# Reshaping a minibinder interface, side chain by side chain

The target is a pyruvate/ketoisovalerate oxidoreductase catalytic domain-containing protein from Bacillota.

Target sequence: MLEMRIHGRGGQGVVTLAELLAKTALKAGQEAQTLPFFGVERRGAAVKAAVRFDSRPIKVRSLSYQPDILVLMHENLLSIGLDDGYAPDAFIVANGENPLPVSQKHWLVDAVGIAVRNDLVYGGEPFINVPMLGALSRILDLPFSLVEETIQEQWSGPKAVPNIAAAKEAYEAVRQIEGGGSHA

Starting minibinder: SETDERIQDYLEYFLEALDKIREAYRSGKLTEEDVRENLQIYIDWIFKQLGPENARELLRRAARR

Modelled complex:
């Protein structure tokens, strides 16, 4: 079983991202589950969700609270994410362009830039959940055709087009950073 | 049954979430509106995971607590 925890802020679509990712994995023939985290949400507070993947049915009470993958909707959530705990061999996936000051392996994608380039800005706020869906789907080795299907089910008509484009850009752009460098 | 075991599995997680929400409300971290929003997240999740009939059964069991 693979366990992921997503950290974000209220309004960043953390729960929606978790649901879309689980739907995509289900289309690929995996078992997938989302859980809202026990954390409490107030306006502007940190928001968390868990996503789990397996070949077999997943029980809720098997949640380890030690994710294999830590997802940061913004790099400034790094300390909060690390403080919540993670598995010894966990890696990080972050929205950002600059390597994180950590020993863990991590993946980066500029989800904000991708959202802006694809006109996913509403009320001055870039919607980054779809770029992150694309990046995470690449990392999980989910075929992009299934990401596209998931998006088409979520957004109908003309709204699907920029979301598919943003997800594809992120799917192709996400890059791995080898950790364990000199950050002393 | 497998259905009953699945409902019970989700119920135990939901009851723990309710306890956390109650603790946060009593400590002043949440307003009444915050409590409603947090509850709605868990209720929506239960309906999506179990479907409406099993979700209603879960909520009936939770109300007896």
């Amino acid at each position: 079983m693979l366990e992921m925890r997503i950290h974000g802020r209220g309004g960043q679509g953390v729960v929606t991202l978790a649901e879309l990712l689980a739907k995509t994995a289900l289309k690929a023939g995996q078992e997938a589950q989302t859980l809202p985290f026990f954390g409490v949400e107030r306006r502007g507070a940190a928001v968390k969700a868990a996503v789990r993947f397996d070949s077999r049915p997943i029980k809720v009470r098997s949640l380890s609270y030690q994710p294999d993958i830590l997802v940061l909707m913004h790099e400034n959530l790094l300390s909060i994410g690390l403080d919540d705990g993670y598995a010894p061999d966990a890696f990080i996936v972050a929205n950002g362009e600059n390597p994180l000051p950590v020993s863990q392996k991590h993946w980066l994608v500029d989800a904000v830039g991708i959202a802006v380039r694809n006109d996913l800005v509403y009320g001055g706020e870039p919607f980054i959940n779809v770029p992150m869906l694309g990046a995470l789907s690449r990392i999980l080795d989910l075929p992009f055709s299934l990401v596209e299907e998931t998006i088409q089910e979520q957004w109908s008509g003309p709204k699907a087009v920029p979301n598919i484009a943003a997800a594809k850009e992120a799917y192709e752009a996400v890059r791995q950073i080898e950790g364990g460098g000199s950050h002393a | 049954s497998e259905t009953d075991e699945r409902i019970q599995d989700y119920l135990e997680y939901f009851l723990e979430a309710l306890d956390k929400i109650r603790e946060a409300y009593r400590s002043g971290k949440l307003t009444e509106e915050d409590v409603r929003e947090n509850l709605q997240i868990y209720i929506d999740w239960i309906f999506k995971q179990l479907g409406p009939e099993n979700a209603r059964e879960l909520l009936r069991r939770a109300a007896r607590r």

Every structure and outcome here is a computed prediction, with no lab measurement behind it.

## Helix 1 beside target V60

If we introduce D9Y and Y10I into the binder, we see looser predicted binding. In the starting design, binder D9 hydrogen-bonds to the backbone of target V60 and R61, while binder Y10 bonds to target Q33 and rests on V60. Isoleucine cannot make that side-chain bond, and tyrosine may be too large to replace aspartate. The variant has no reliable pose to show which matters, and the starting design remains the current lead.

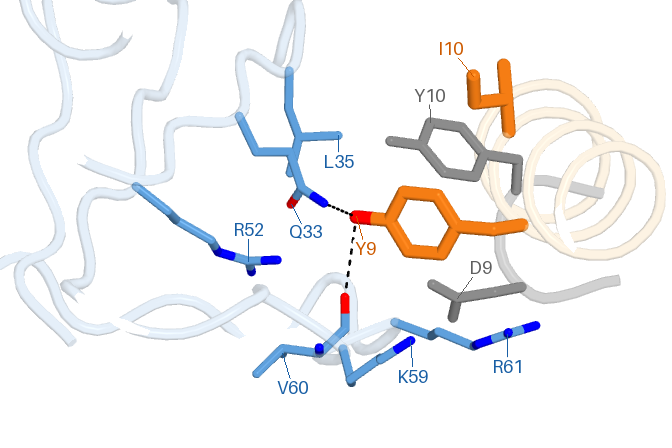
D9Y and Y10I, with old side chains in gray, new ones in orange, and target residues including Q33, V60 and R61 in blue. Throughout, dashed lines are the polar contacts of just the one model drawn; the discussion ignores those that don't recur across predictions.

## Helix 2 across the target's strands and loops

Edited by N38I and Y42I, the binder is predicted to bind about as strongly as before. Binder N38 only grazes target G39, whereas I38 settles against target F38 and A45 in a shifted pose. Meanwhile, binder position 42 gives up its packing on target P36 and its hydrogen bond to the target F38 backbone. A gain and a loss may be cancelling out, and the variant is not kept.

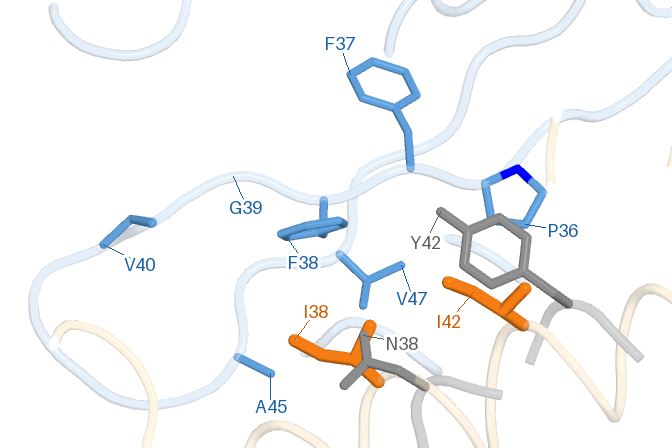
N38I and Y42I near target P36, F38 and A45.

For R6E with N38I, the predicted binding improves on the current lead. Binder I38 again meets target F38 and A45, this time with Y42 retained. The pose shifts, bringing binder K29, L30 and I41 against target V40, A45 and G11, respectively. Binder position 6 has no lasting contact before or after, so added hydrophobic packing is the likelier explanation, though a charge effect cannot be excluded. Both substitutions carry forward.

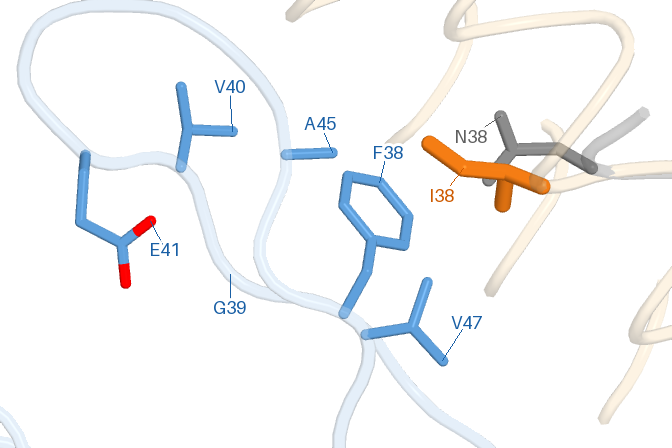
N38I beside target F38, G39 and A45.

With I41S and W45R, the binder is expected to grip the target far worse. In the current lead, binder I41 sits among target G11, Q12, V15 and V47, and binder W45 lies along the target's T34–P36 strand, hydrogen-bonding to T34. A small polar serine and a flexible, charged arginine probably cover these surfaces poorly, though the variant cannot be placed with confidence.

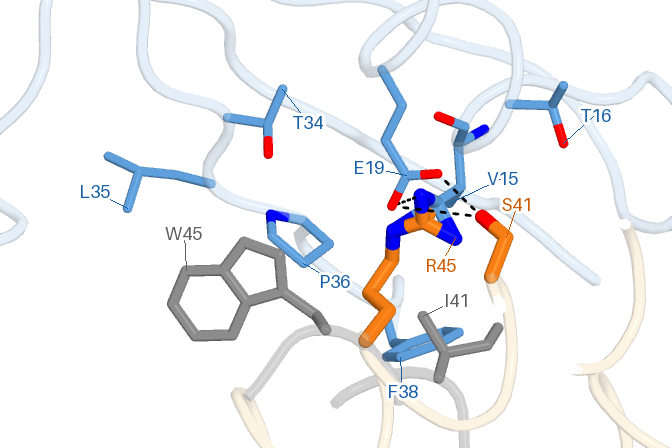
I41S and W45R near target V15, E19, T34 and P36.

## The binder's loop and its flanking helices

The pair L30E and D34Y is classed as strongly affinity-reducing in the prediction. Binder L30 had leaned on target A45, while binder D34 only brushed target G44 and A45. No dependable pose emerges. Glutamate may be costly to bury against alanine, and tyrosine may crowd the target loop.

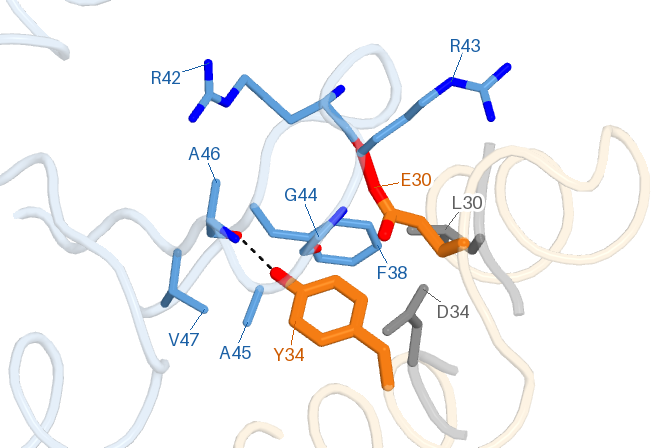
L30E and D34Y near target R42, G44 and A45.

If we introduce I38F and W45V, modelled binding becomes far looser, with no trustworthy pose. Valine has neither tryptophan's broad ring to cover target L35 and P36 nor its NH to bond with T34. Phenylalanine keeps binder position 38 hydrophobic, but may not fit isoleucine's space beside target F38 and A45. Either could account for the loss.

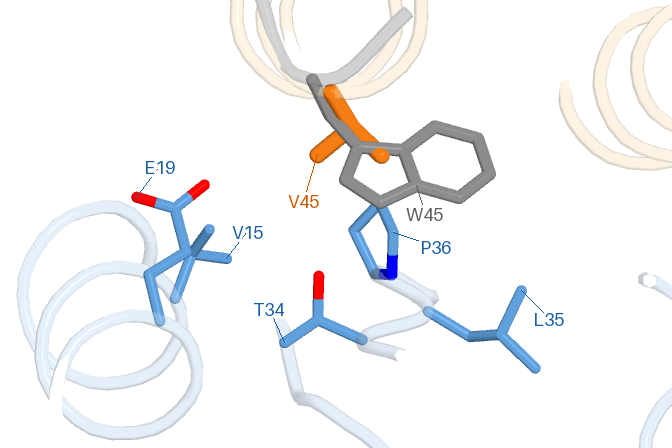
W45V, laid onto the earlier design's pose, with target T34, L35 and P36.

Edited by L30F alone, the binder is predicted to bind more strongly. Leucine touches only target A45, but phenylalanine also reaches target F38, V40 and G44. The larger ring appears to fill out a nonpolar patch on the target loop. With no accompanying substitution, the credit belongs to L30F, which joins the current lead.

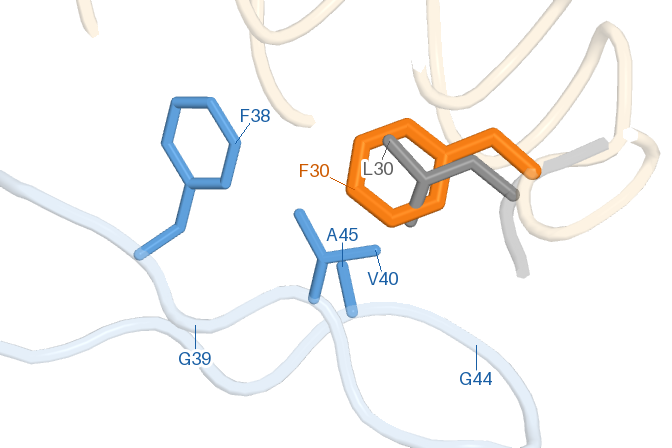
L30F among target F38, V40, G44 and A45.

## Around target P36 and F38

For Y13I with Y42I, the prediction is much weaker binding than the current lead's. Both binder tyrosines press on target P36 and hydrogen-bond to its backbone, and Y13 also contacts target L35, V60 and L63. Aromatic rings pack well against proline, and isoleucine offers neither a ring nor a hydroxyl. That plausibly explains why the variant finds no convincing pose.

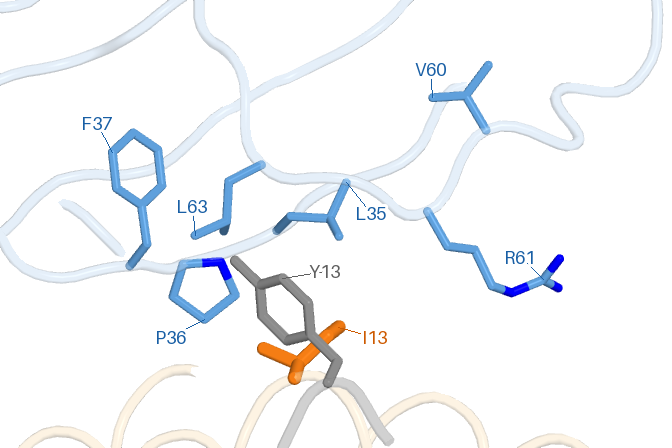
Y13I near target L35, P36, V60 and L63.

With I38E and Q49E, the binder's computed grip is far worse. Binder E38 still touches target F38 and even gains a salt bridge to target R42, but binder position 49 loses its hydrogen bond to target T34. As the pose moves, binder F30 leaves target G44 and A45, and binder A24 leaves target V40. The new charge pair apparently cannot repay those losses.

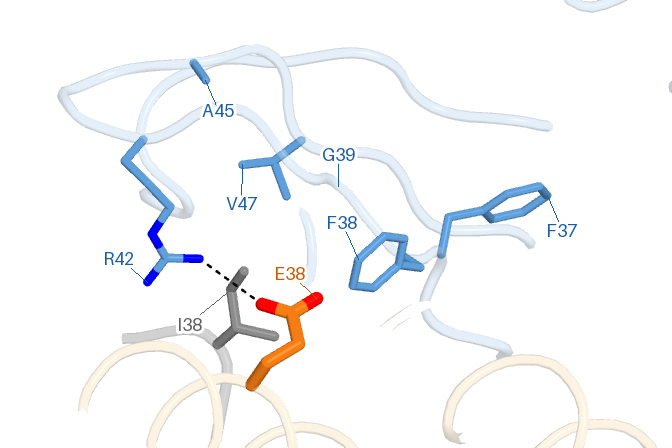
I38E near target F38, R42 and A45.

Combining K29N and Y42R is predicted to be sharply affinity-reducing. In the current lead, binder K29 lies against target V40 and shares a backbone hydrogen bond with target G44. Arginine at binder position 42 would put a charge where a ring covers target P36 and F38. That looks unfavorable, but the new pose is uncertain and the two effects are not separated.

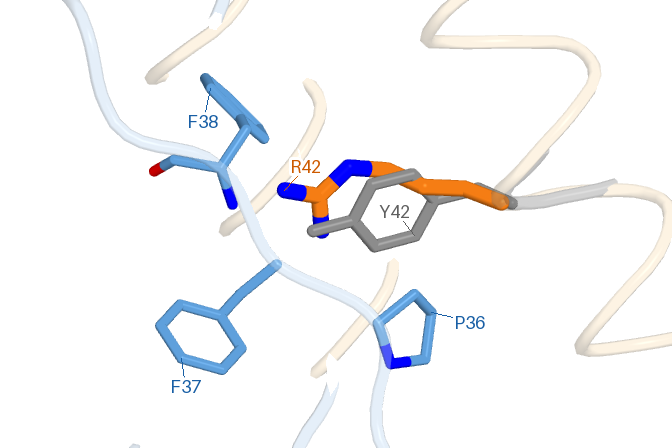
Y42R, laid onto the earlier design's pose, with target P36, F37 and F38.

## Along the target loop from F38 to A45

If we introduce F30D and I41G, we see much looser predicted binding. Binder D30 trades the ring's packing for a salt bridge with target R43. Glycine removes the side chain that reached target G11, Q12, V15 and V47. The binder shifts, pairing its D34 with target R42 while its K20 and I21 come off target F38. Again, salt bridges seem a poor exchange for nonpolar contact.

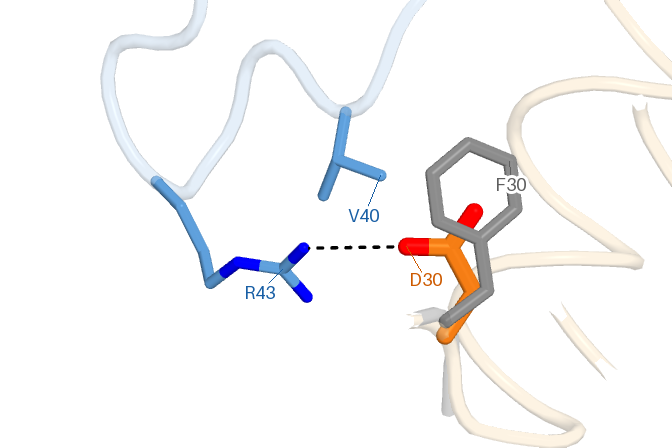
F30D with target V40 and R43, the old binder laid onto the new pose.

Edited by D9F and I21W, the binder is expected to bind far less strongly. Binder D9 had rested on target V60, and binder I21 on target F38. Both replacements are bulkier and may overfill those spaces, although there is no reliable pose to confirm a clash.

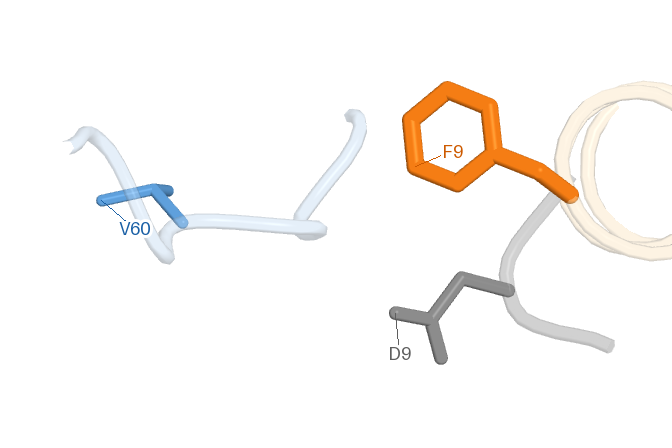
D9F beside target V60.

For A17V with I38N, computed binding falls far below the current lead's, and the placement is unclear. Restoring asparagine removes the hydrophobic side chain facing target F38 and A45. Binder A17 only skims target F38, but valine's branched shape could crowd it and is less suited to a helix.

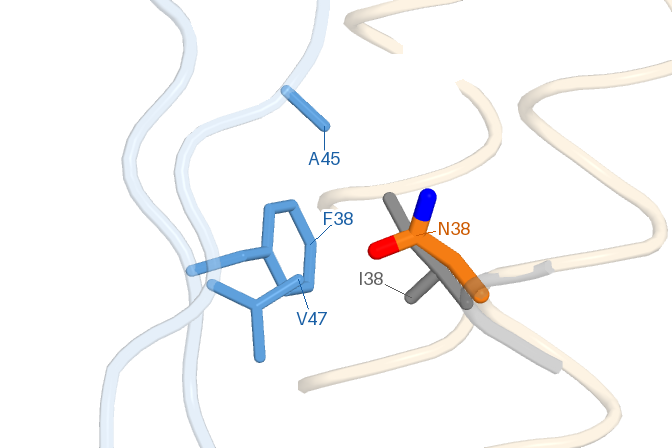
I38N, laid onto the earlier design's pose, with target F38, A45 and V47.

With A24G and K29N, the binder is predicted to grip better. Binder G24 nearly loses contact with target V40, but binder E23 now packs there. Binder N29 keeps the backbone bond to target G44, adds a hydrogen bond to the V40 backbone, and contacts R42 and R43. Binder F30 slips off target A45 as D34 settles onto it. A shorter, neutral side chain at position 29 may suit this arginine-bearing loop, perhaps helped by the room glycine leaves. Both substitutions carry forward, and the result points to Y42R as the likelier problem in the earlier K29N variant.

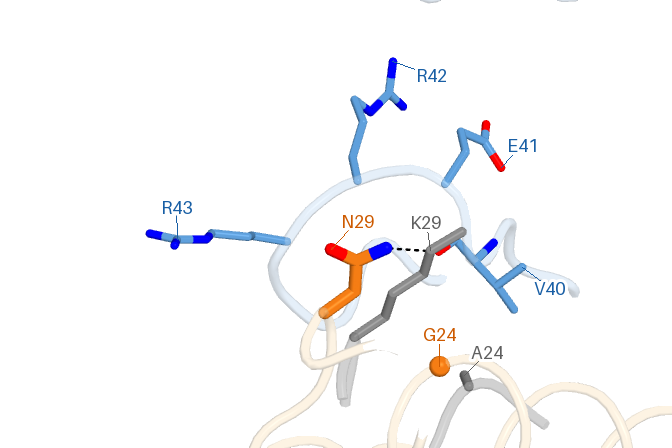
A24G and K29N near target V40, E41, R42 and R43.

The pair A17V and N29K is classed as strongly affinity-reducing in the prediction, with no credible pose. Lysine gives up the amide that suits the target V40 backbone and returns a positive charge near target R42 and R43. Binder A17 now sits directly against target F38, so valine may not fit. Earlier leads tolerated K29, and both A17V variants fare badly, which casts suspicion on valine without isolating it.

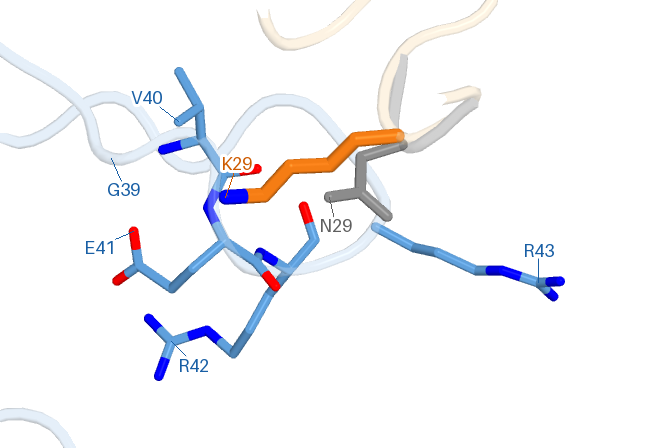
N29K, laid onto the earlier design's pose, with target V40, R42 and R43.

## What this target wants

The best design is the A24G and K29N variant, which also carries R6E, L30F and N38I. It is predicted to bind far better than the start, with a confidently modelled interface.

Final sequence: SETDEEIQDYLEYFLEALDKIREGYRSGNFTEEDVREILQIYIDWIFKQLGPENARELLRRAARR

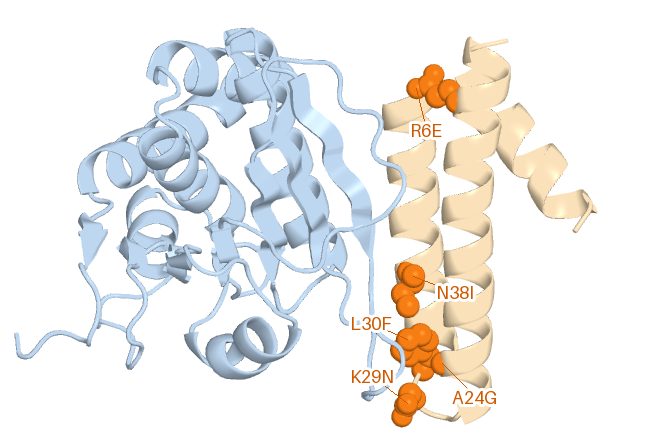
The final complex, with the target in pale blue, the binder in pale orange, and side chains that differ from the start as orange spheres.

The predictions favor a fitted hydrophobic surface around target F38, V40 and A45. The clearest evidence is for phenylalanine at binder position 30. Isoleucine at 38, alongside the retained A17 and I21, completes that surface, and binder I41 extends it toward target G11 and V47.

Along the target's T34–P36 strand, they favor aromatics that also hydrogen-bond: binder Y13, Y42 and W45. Beside target V40–G44, they favor a short, neutral asparagine at binder position 29, together with glycine at 24. At the edges, binder D9 and K48 form salt bridges with target R61 and E19, respectively.

The predictions disfavor variants that put charges into the packed center, strip away the aromatics or I41, or add bulk at binder positions 9, 17, 21 or 34. These warnings come from paired substitutions, so they are firmer for the combinations than for any single residue.